Nanobody substitutions against a DinB family protein

The target was a DinB family protein from Phaeodactylibacter, possibly just one domain of it.

Target sequence: MSKKKTLKHLDRADQRLSALLRHLDSRDNATLNQQPSTGGWSVIQIMHHLILAEKASLGYVQKKLSFNPTLKKAGIAAEYRLQLVNLLFLLPKPFQAPAGVGDEALPKEADYQTTKEEWLNNRRALRAFLADLPDERFGRELYKHPLAGKMTLSGMVRFFGTHVKRHLGQIDRTLKDVEA

The binder was a nanobody (VHH), numbered here sequentially along its chain and not by an antibody convention.

Starting nanobody: QVQLVESGGGSVQAGGSLRLSCAASGSISDIFAMGWFRQAPGKEREGVAALNTNVGITYYANSVKGRFTVSLDNAKNTVYLQMNSLKPEDTALYYCAAADGWWFGTISTRFFDYWGQGTQVTVSA

The predicted pose of the binder on its target:
């Protein structure tokens, strides 16, 4: 049951990613690598930010499993913490999210097709990992979101989807600026 | 619980080099980032460098980029800070820190859960 629900959430996250990639496929590397005139990340850098968050999250889960941990059954508190973090991102600057990945973790320039293939490969690896994991793991607190705290793998996969969604506006604003 | 033990501090003339070490022990499963902070007398503790232990991504404060290098020995659970071209303004108590979480390349104190006692670095003109 929980494994099937988690894979269904991954289907949704992959659909959102596919839609984003189709939107970007018509642009050349120069456009996608150009930083906006107002400052901030290029589209390629936003993609790498999202990729790194997903890689670090899966790495966290895999490392936790390597220690054969005793895991607590997940409750509803994790969902409330995630919703609160999402709400706090709408507030003025004093409620900033943790600093996350800084600019230096992101490449200054990268090839779009290579970046796209890395993301798709990572999503395929995630799907294989989830499919192979014993079902009893899916009801336990195996993941820790840096702001929302401990949650299930279903919560982690939903975060991947909502994280992409949160950056769609930023991507569109960046494209508008660099294509002006 | 995680214990962090710093070593390698000392006195050096400007332009010199030092290498700090920080060995982690205890609940290693709680460590997903390691980093270095510093505090000069009368100043706030500031981030210097950090890395994510799973993906190896690094972060450096602007004041140390190109001069300092953070690295990790996973087998020994030890993070290093190689400090080159040292300046008198680098004089501070240097703290090792570790985080229980997935965020990488961050040097904000609010992300770091475990702290060492510090090792003094003194750079004379």
């Amino acid at each position: 049951m929980s494994k099937k629900k988690t894979l269904k959430h991954l289907d949704r996250a992959d659909q959102r990613l596919s839609a984003l990639l189709r939107h970007l496929d018509s642009r050349d590397n120069a456009t996608l690598n150009q930083q906006p005139s107002t400052g901030g990340w290029s589209v390629i850098q936003i993609m790498h930010h999202l990729i790194l968050a997903e890689k670090a999250s899966l790495g966290y889960v895999q490392k936790k499993l390597s220690f054969n941990p005793t895991l607590k059954k997940a409750g509803i508190a994790a969902e409330y913490r995630l919703q609160l973090v999402n709400l706090l991102f709408l507030l003025p600057k004093p409620f900033q999210a943790p600093a996350g990945v800084g600019d230096e973790a992101l490449p200054k320039e990268a090839d779009y097709q290579t970046t796209k293939e890395e993301w798709l490969n990572n999503r395929r690896a995630l799907r294989a990992f989830l499919a192979d994991l014993p079902d009893e793991r899916f009801g336990r607190e195996l993941y820790k979101h840096p702001l929302a705290g401990k949650m299930t793998l279903s919560g982690m996969v939903r975060f991947f989807g909502t994280h992409v969604k949160r950056h769609l506006g930023q991507i569109d604003r960046t494209l508008k600026d660099v294509e002006a | 619980q995680v214990q962090l033990v710093e070593s390698g501090g000392g006195s050096v003339q400007a332009g010199g080099s030092l290498r700090l070490s920080c060995a982690a022990s205890g609940s290693i499963s709680d460590i997903f980032a390691m980093g270095w902070f510093r505090q000069a007398p009368g100043k706030e503790r500031e981030g210097v460098a950090a890395l994510n232990t799973n993906v190896g991504i690094t972060y450096y404060a602007n004041s140390v980029k190109g001069r300092f290098t953070v690295s990790l020995d996973n087998a020994k659970n030890t993070v290093y800070l190689q400090m080159n071209s040292l300046k008198p303004e680098d004089t501070a108590l240097y703290y090792c820190a570790a985080a229980d979480g997935w965020w990488f390349g961050t040097i904000s104190t609010r992300f770091f859960d475990y702290w060492g006692q510090g090792t003094q670095v003194t750079v004379s003109a």

The target's site combined helical residues (including L52, A53, K55, A56, G59, Y60, K63, K64, F67 and F159), the strand residues Y143 and K144, and loop residues around A97 to A105 and at P146 and L147. All structures and binding effects described here came from calculation, and none from experiment. Each round was compared with the template, meaning the best design up to that point.

Round 1. S108->V/R110->H left predicted affinity about the same, and the template was kept. Neither CDR3 position held a steady contact with the target before or after. Binder Y59 picked up packing on target G100 and V101, and binder D100 a hydrogen bond to target Y60, without evident benefit.

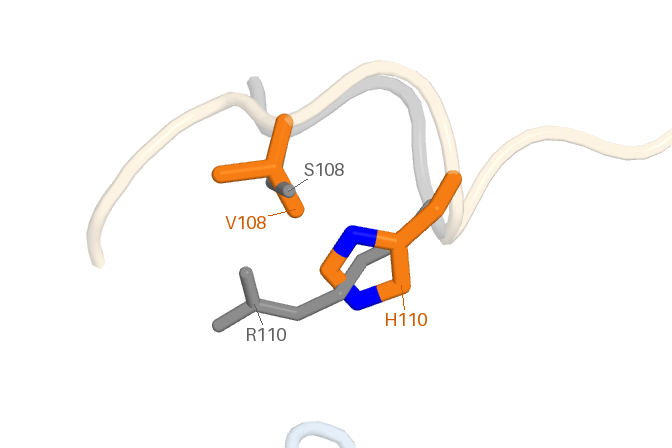
S108->V/R110->H, with the old binder laid onto the new pose and no target residue close enough to draw; close-ups show old side chains in gray, new ones in orange and target residues in blue. Here and below, any dashes link polar atoms that lie close in one sampled model; the discussion ignores those that don't recur across predictions.

Round 2. N54->V gave a predicted gain and became the template. Both side chains at this CDR2 position packed on target G59. Glycine leaves a bare patch of helix, which a small nonpolar group may cover more cheaply than an amide that must shed water. Elsewhere, binder D100 gained the hydrogen bond to target Y60, and binder D113 formed a salt bridge with target K144.

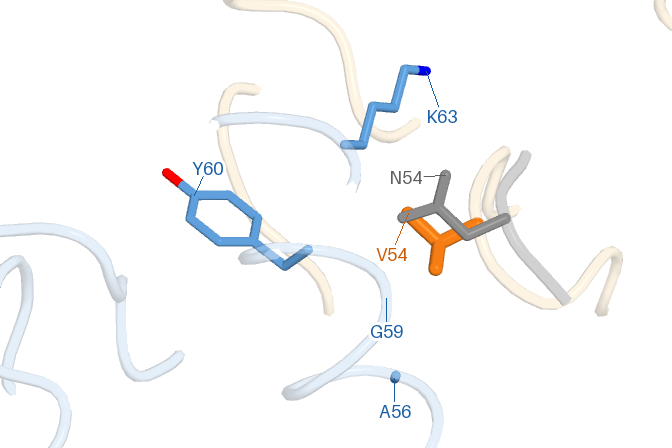
N54->V with target A56, G59, Y60 and K63.

Round 3. T106->A was neutral by the score and was not carried forward. The CDR3 threonine had no steady target contact, and alanine only grazed target A99 and G100, so there was apparently little to lose or gain.

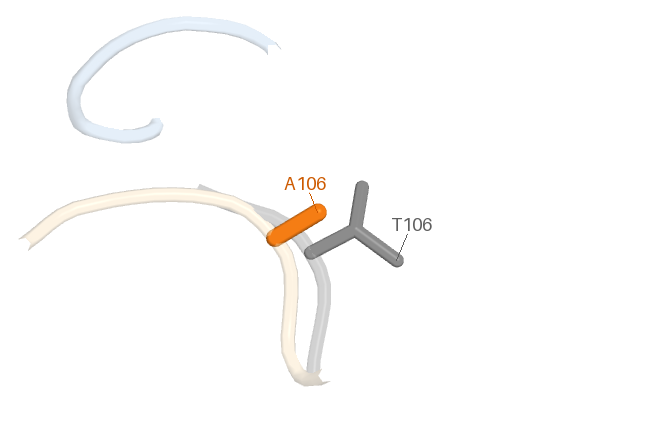
T106->A, with no target residue near enough to draw.

Round 4. I31->S caused a large predicted loss and was discarded. In CDR1, I31 had hydrogen-bonded to target K63 through its backbone, while the serine variant could not be placed reliably on the target. Serine has the same backbone, so that contact alone does not explain the result. The larger nonpolar side chain may have helped hold the loop in shape.

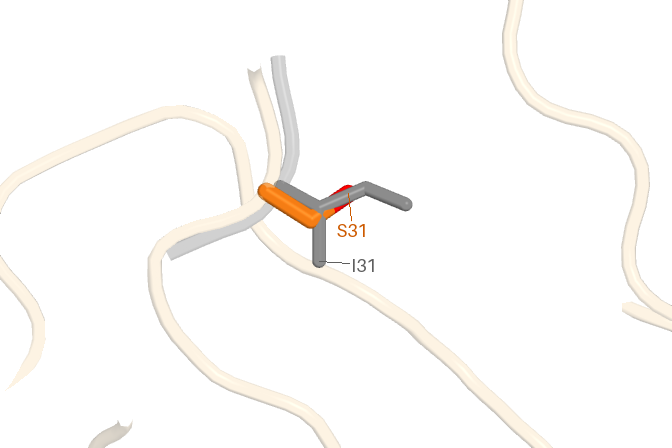
I31->S, with no target residue within drawing range.

Round 5. Y59->F/F104->Y was neither favored nor disfavored by the calculation, so the template stood. In CDR2, Y59 had only brushed target E104, whereas phenylalanine packed on target A105. In CDR3, F104 had lain against target L52, A53 and A56, and tyrosine lay against A53 and V101. Binder D100 lost its hydrogen bond to target Y60, evidently at little net cost.

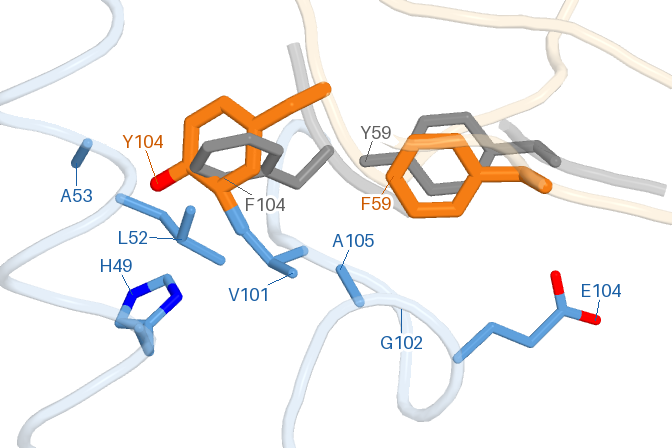
Y59->F/F104->Y with target H49, L52, A53, V101, G102, E104 and A105.

Round 6. V54->N/I57->A was far inferior by the score and was dropped. The binder's V54 had covered target G59, and its I57 had packed on target L52 and A105; the variant had no dependable pose. This pair undid round 2 and also shortened a hydrophobic CDR2 side chain. Both plausibly hurt, but the alanine was never tested alone.

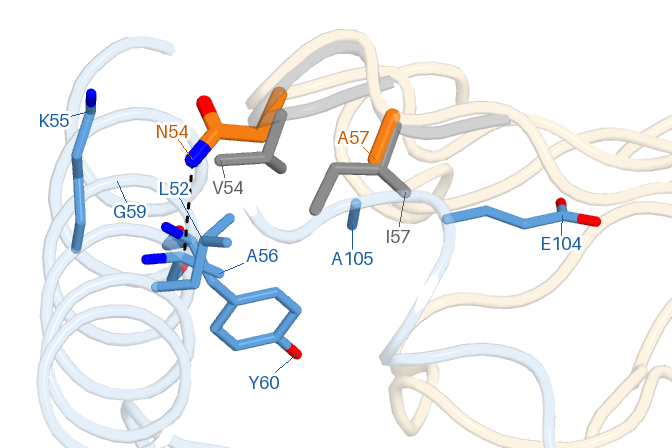
V54->N/I57->A with target L52, K55, A56, G59, Y60, E104 and A105.

Round 7. With D30->E, predicted affinity held level, and the template was unchanged. The CDR1 aspartate had formed a salt bridge with target K64, but the longer glutamate found no lasting partner. That bridge therefore seemed dispensable, as solvent-exposed ion pairs often are.

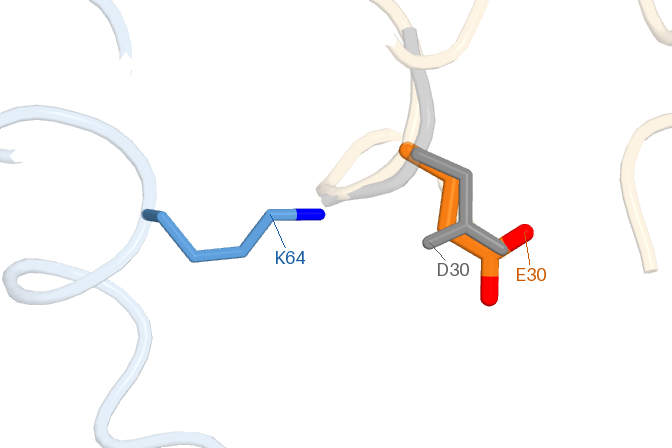
D30->E with target K64.

Round 8. V55->I brought no clear predicted gain or loss and was not adopted here. Both branched side chains at this CDR2 position packed on target K55 and A56, so the extra carbon seemed to fit. Binder Y59 gained packing on target A105 and binder F104 on target H49, while binder D100 lost its bond to target Y60.

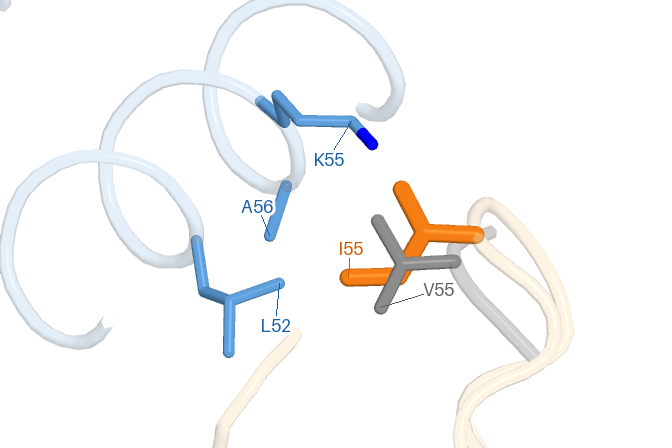
V55->I with target L52, K55 and A56.

Round 9. I57->F/D100->W was strongly disfavored by the calculation and was rejected. Phenylalanine kept the packing on target A105 but lost L52. In CDR3, D100 had made a hydrogen bond to target Y60, a salt bridge with K64 and a backbone hydrogen bond to K144; tryptophan merely packed on K144. Binder S29 also lost its backbone bond to target K64. Removing an acid from between lysines was a likely cause, though this pair could not separate the two effects.

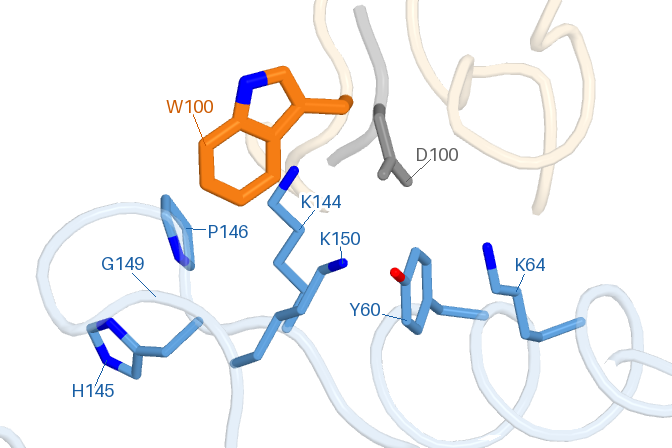
D100->W with target Y60, K64, K144, H145, P146, G149 and K150.

Round 10. F104->Y, now alone, tied with the template by the score and did not replace it. Tyrosine hydrogen-bonded to target H49, including its backbone, and packed on L52 and V101, giving up A53 and A56. Binder W103 gained packing on target A53 and P146, while binder W102 lost contact with target A56, Y143 and P146. The new contacts may simply have offset those lost.

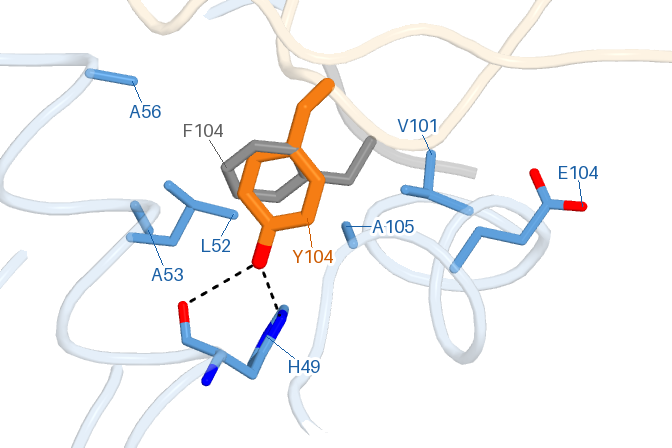
F104->Y with target H49, L52, A53, A56, V101, E104 and A105.

Round 11. T53->I made no appreciable difference to predicted affinity and was set aside. The CDR2 threonine had hydrogen-bonded to target K63, which isoleucine, lacking a hydroxyl, only skimmed. Binder F104 gained packing on target H49. The threonine's bond did not appear essential.

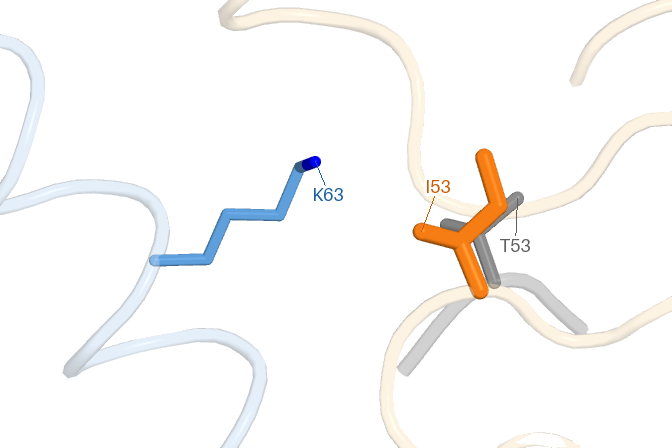
T53->I with target K63.

Round 12. For S29->G/F104->M the calculation showed no preference, and the template remained. In CDR1, S29 had made a backbone hydrogen bond to target K64 and packed on F67, whereas glycine scarcely reached either. Methionine exchanged the ring's packing on target L52, A53 and A56 for glancing contact with H49 and P98. Binder T53 lost its bond to target K63, and binder I28 gained packing on target F67. The contacts do not readily explain why so much loosening cost so little.

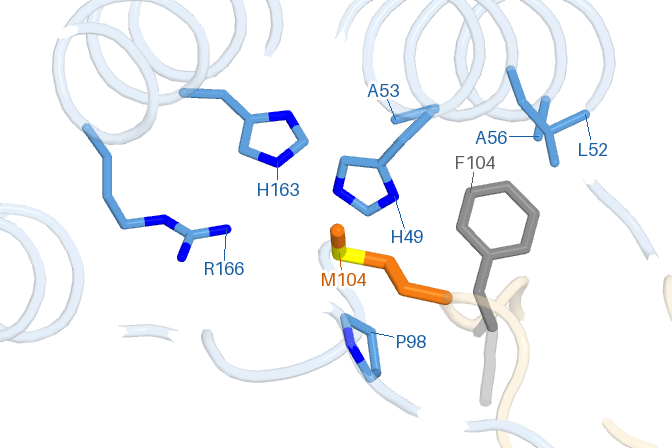
F104->M with target H49, L52, A53, A56, P98, H163 and R166.

Round 13. After V55->Q, predicted affinity decreased sharply, and the valine was retained. Glutamine still packed on target A56 but no longer on K55, and binder I57 came off target L52. Since isoleucine had been tolerated, this spot probably needed a branched, nonpolar side chain. A lysine's hydrocarbon stem can serve as a hydrophobic surface despite its charged tip.

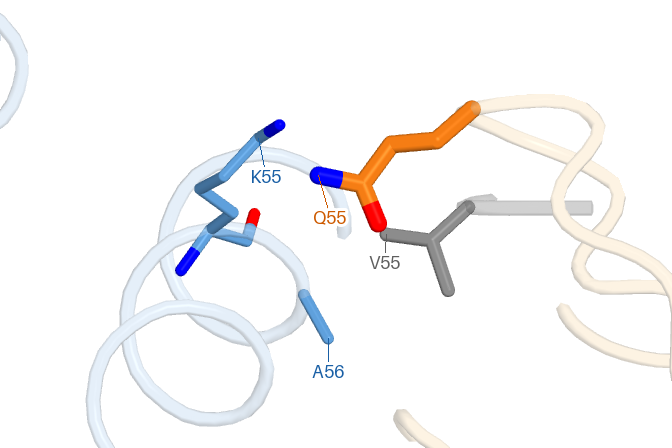
V55->Q with target K55 and A56.

Round 14. I57->L was on a par with the template by the score and was not taken up. Leucine preserved the packing on target L52 and A105, although binder F104 lost touch with L52. Either aliphatic isomer seemed able to span the target's helix and neighbouring loop.

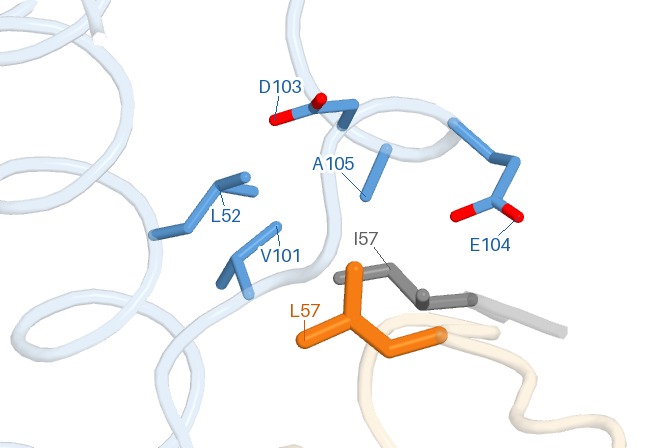
I57->L with target L52, V101, D103, E104 and A105.

Round 15. D100->F produced a large predicted loss and was abandoned. The aspartate had linked target Y60, K64 and K144, whereas the phenylalanine variant yielded no trustworthy pose. This time position 100 changed alone. Together with round 9, it suggested that this lysine-flanked spot suited a small acid much better than a bulky ring.

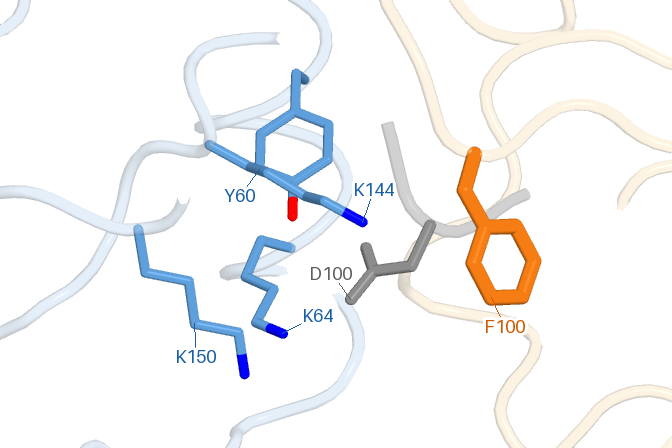
D100->F with target Y60, K64, K144 and K150.

Round 16. V55->I/W102->P was strongly favored by the calculation and became the template. Isoleucine kept the packing on target K55 and A56. In CDR3, W102 had packed on target A53, A56, Y143, P146 and F159 and hydrogen-bonded to Y143; proline nestled against A56, Y60, Y143, K144 and P146. The pose shifted, with binder F104 reaching target P146 and F159, and binder D100 forming a salt bridge with target K144. Hydrogen bonds from binder S29, T53 and D100 to target K64, K63 and Y60, respectively, were lost. Because V55->I alone had been neutral, proline was the likelier driver, perhaps by stiffening the loop and making room for F104, though the two may have cooperated.

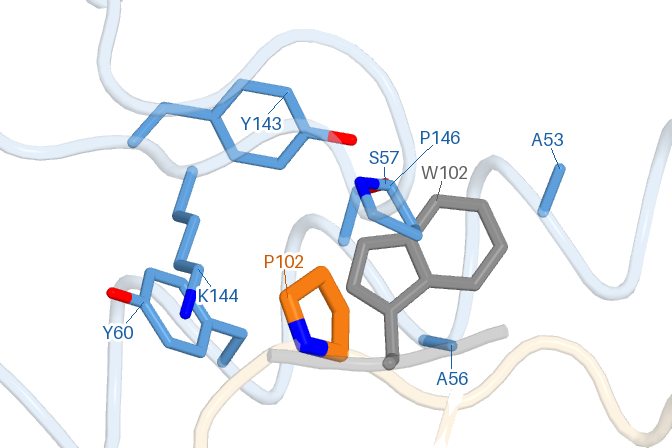
W102->P with target A53, A56, S57, Y60, Y143, K144 and P146.

The best design overall carried N54->V/V55->I/W102->P. It was far superior to the start by the score, and its interface was predicted with confidence.

Final nanobody: QVQLVESGGGSVQAGGSLRLSCAASGSISDIFAMGWFRQAPGKEREGVAALNTVIGITYYANSVKGRFTVSLDNAKNTVYLQMNSLKPEDTALYYCAAADGPWFGTISTRFFDYWGQGTQVTVSA

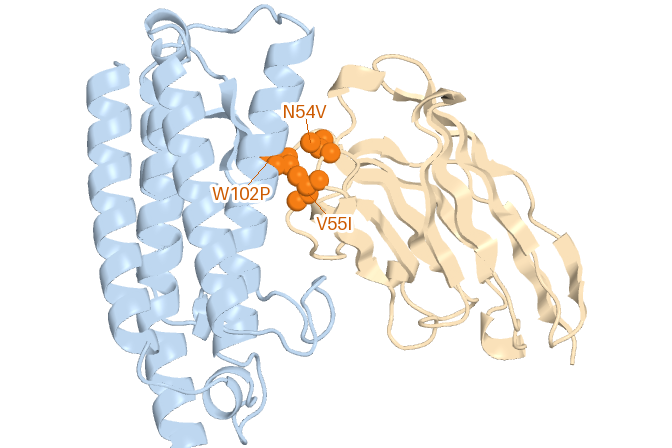
The whole final complex, with the target in pale blue, the binder in pale orange and side chains that differ from the start as orange spheres.

Against this target, the predictions favor a nonpolar CDR2 along the helix: valine at binder position 54 over target G59, valine or isoleucine at 55 against target K55 and A56, and isoleucine or leucine at 57 on target L52. In CDR3 they favor aspartate at 100 beside target K144 and, at least alongside I55, proline at 102 against target Y60, Y143 and P146. Binder F104 then lies on target A53, A56, P146 and F159, although that position accepted tyrosine and methionine in the earlier pose. In CDR1 they favor keeping I31, whose backbone meets target K63, while the substitutions tried at binder positions 29, 30, 53, 59, 106, 108 and 110 mattered little. The calculations argue against serine at 31, amide side chains at 54 or 55 and aromatic rings at 100, and, less certainly because each was tried only in a pair, against alanine or phenylalanine at 57.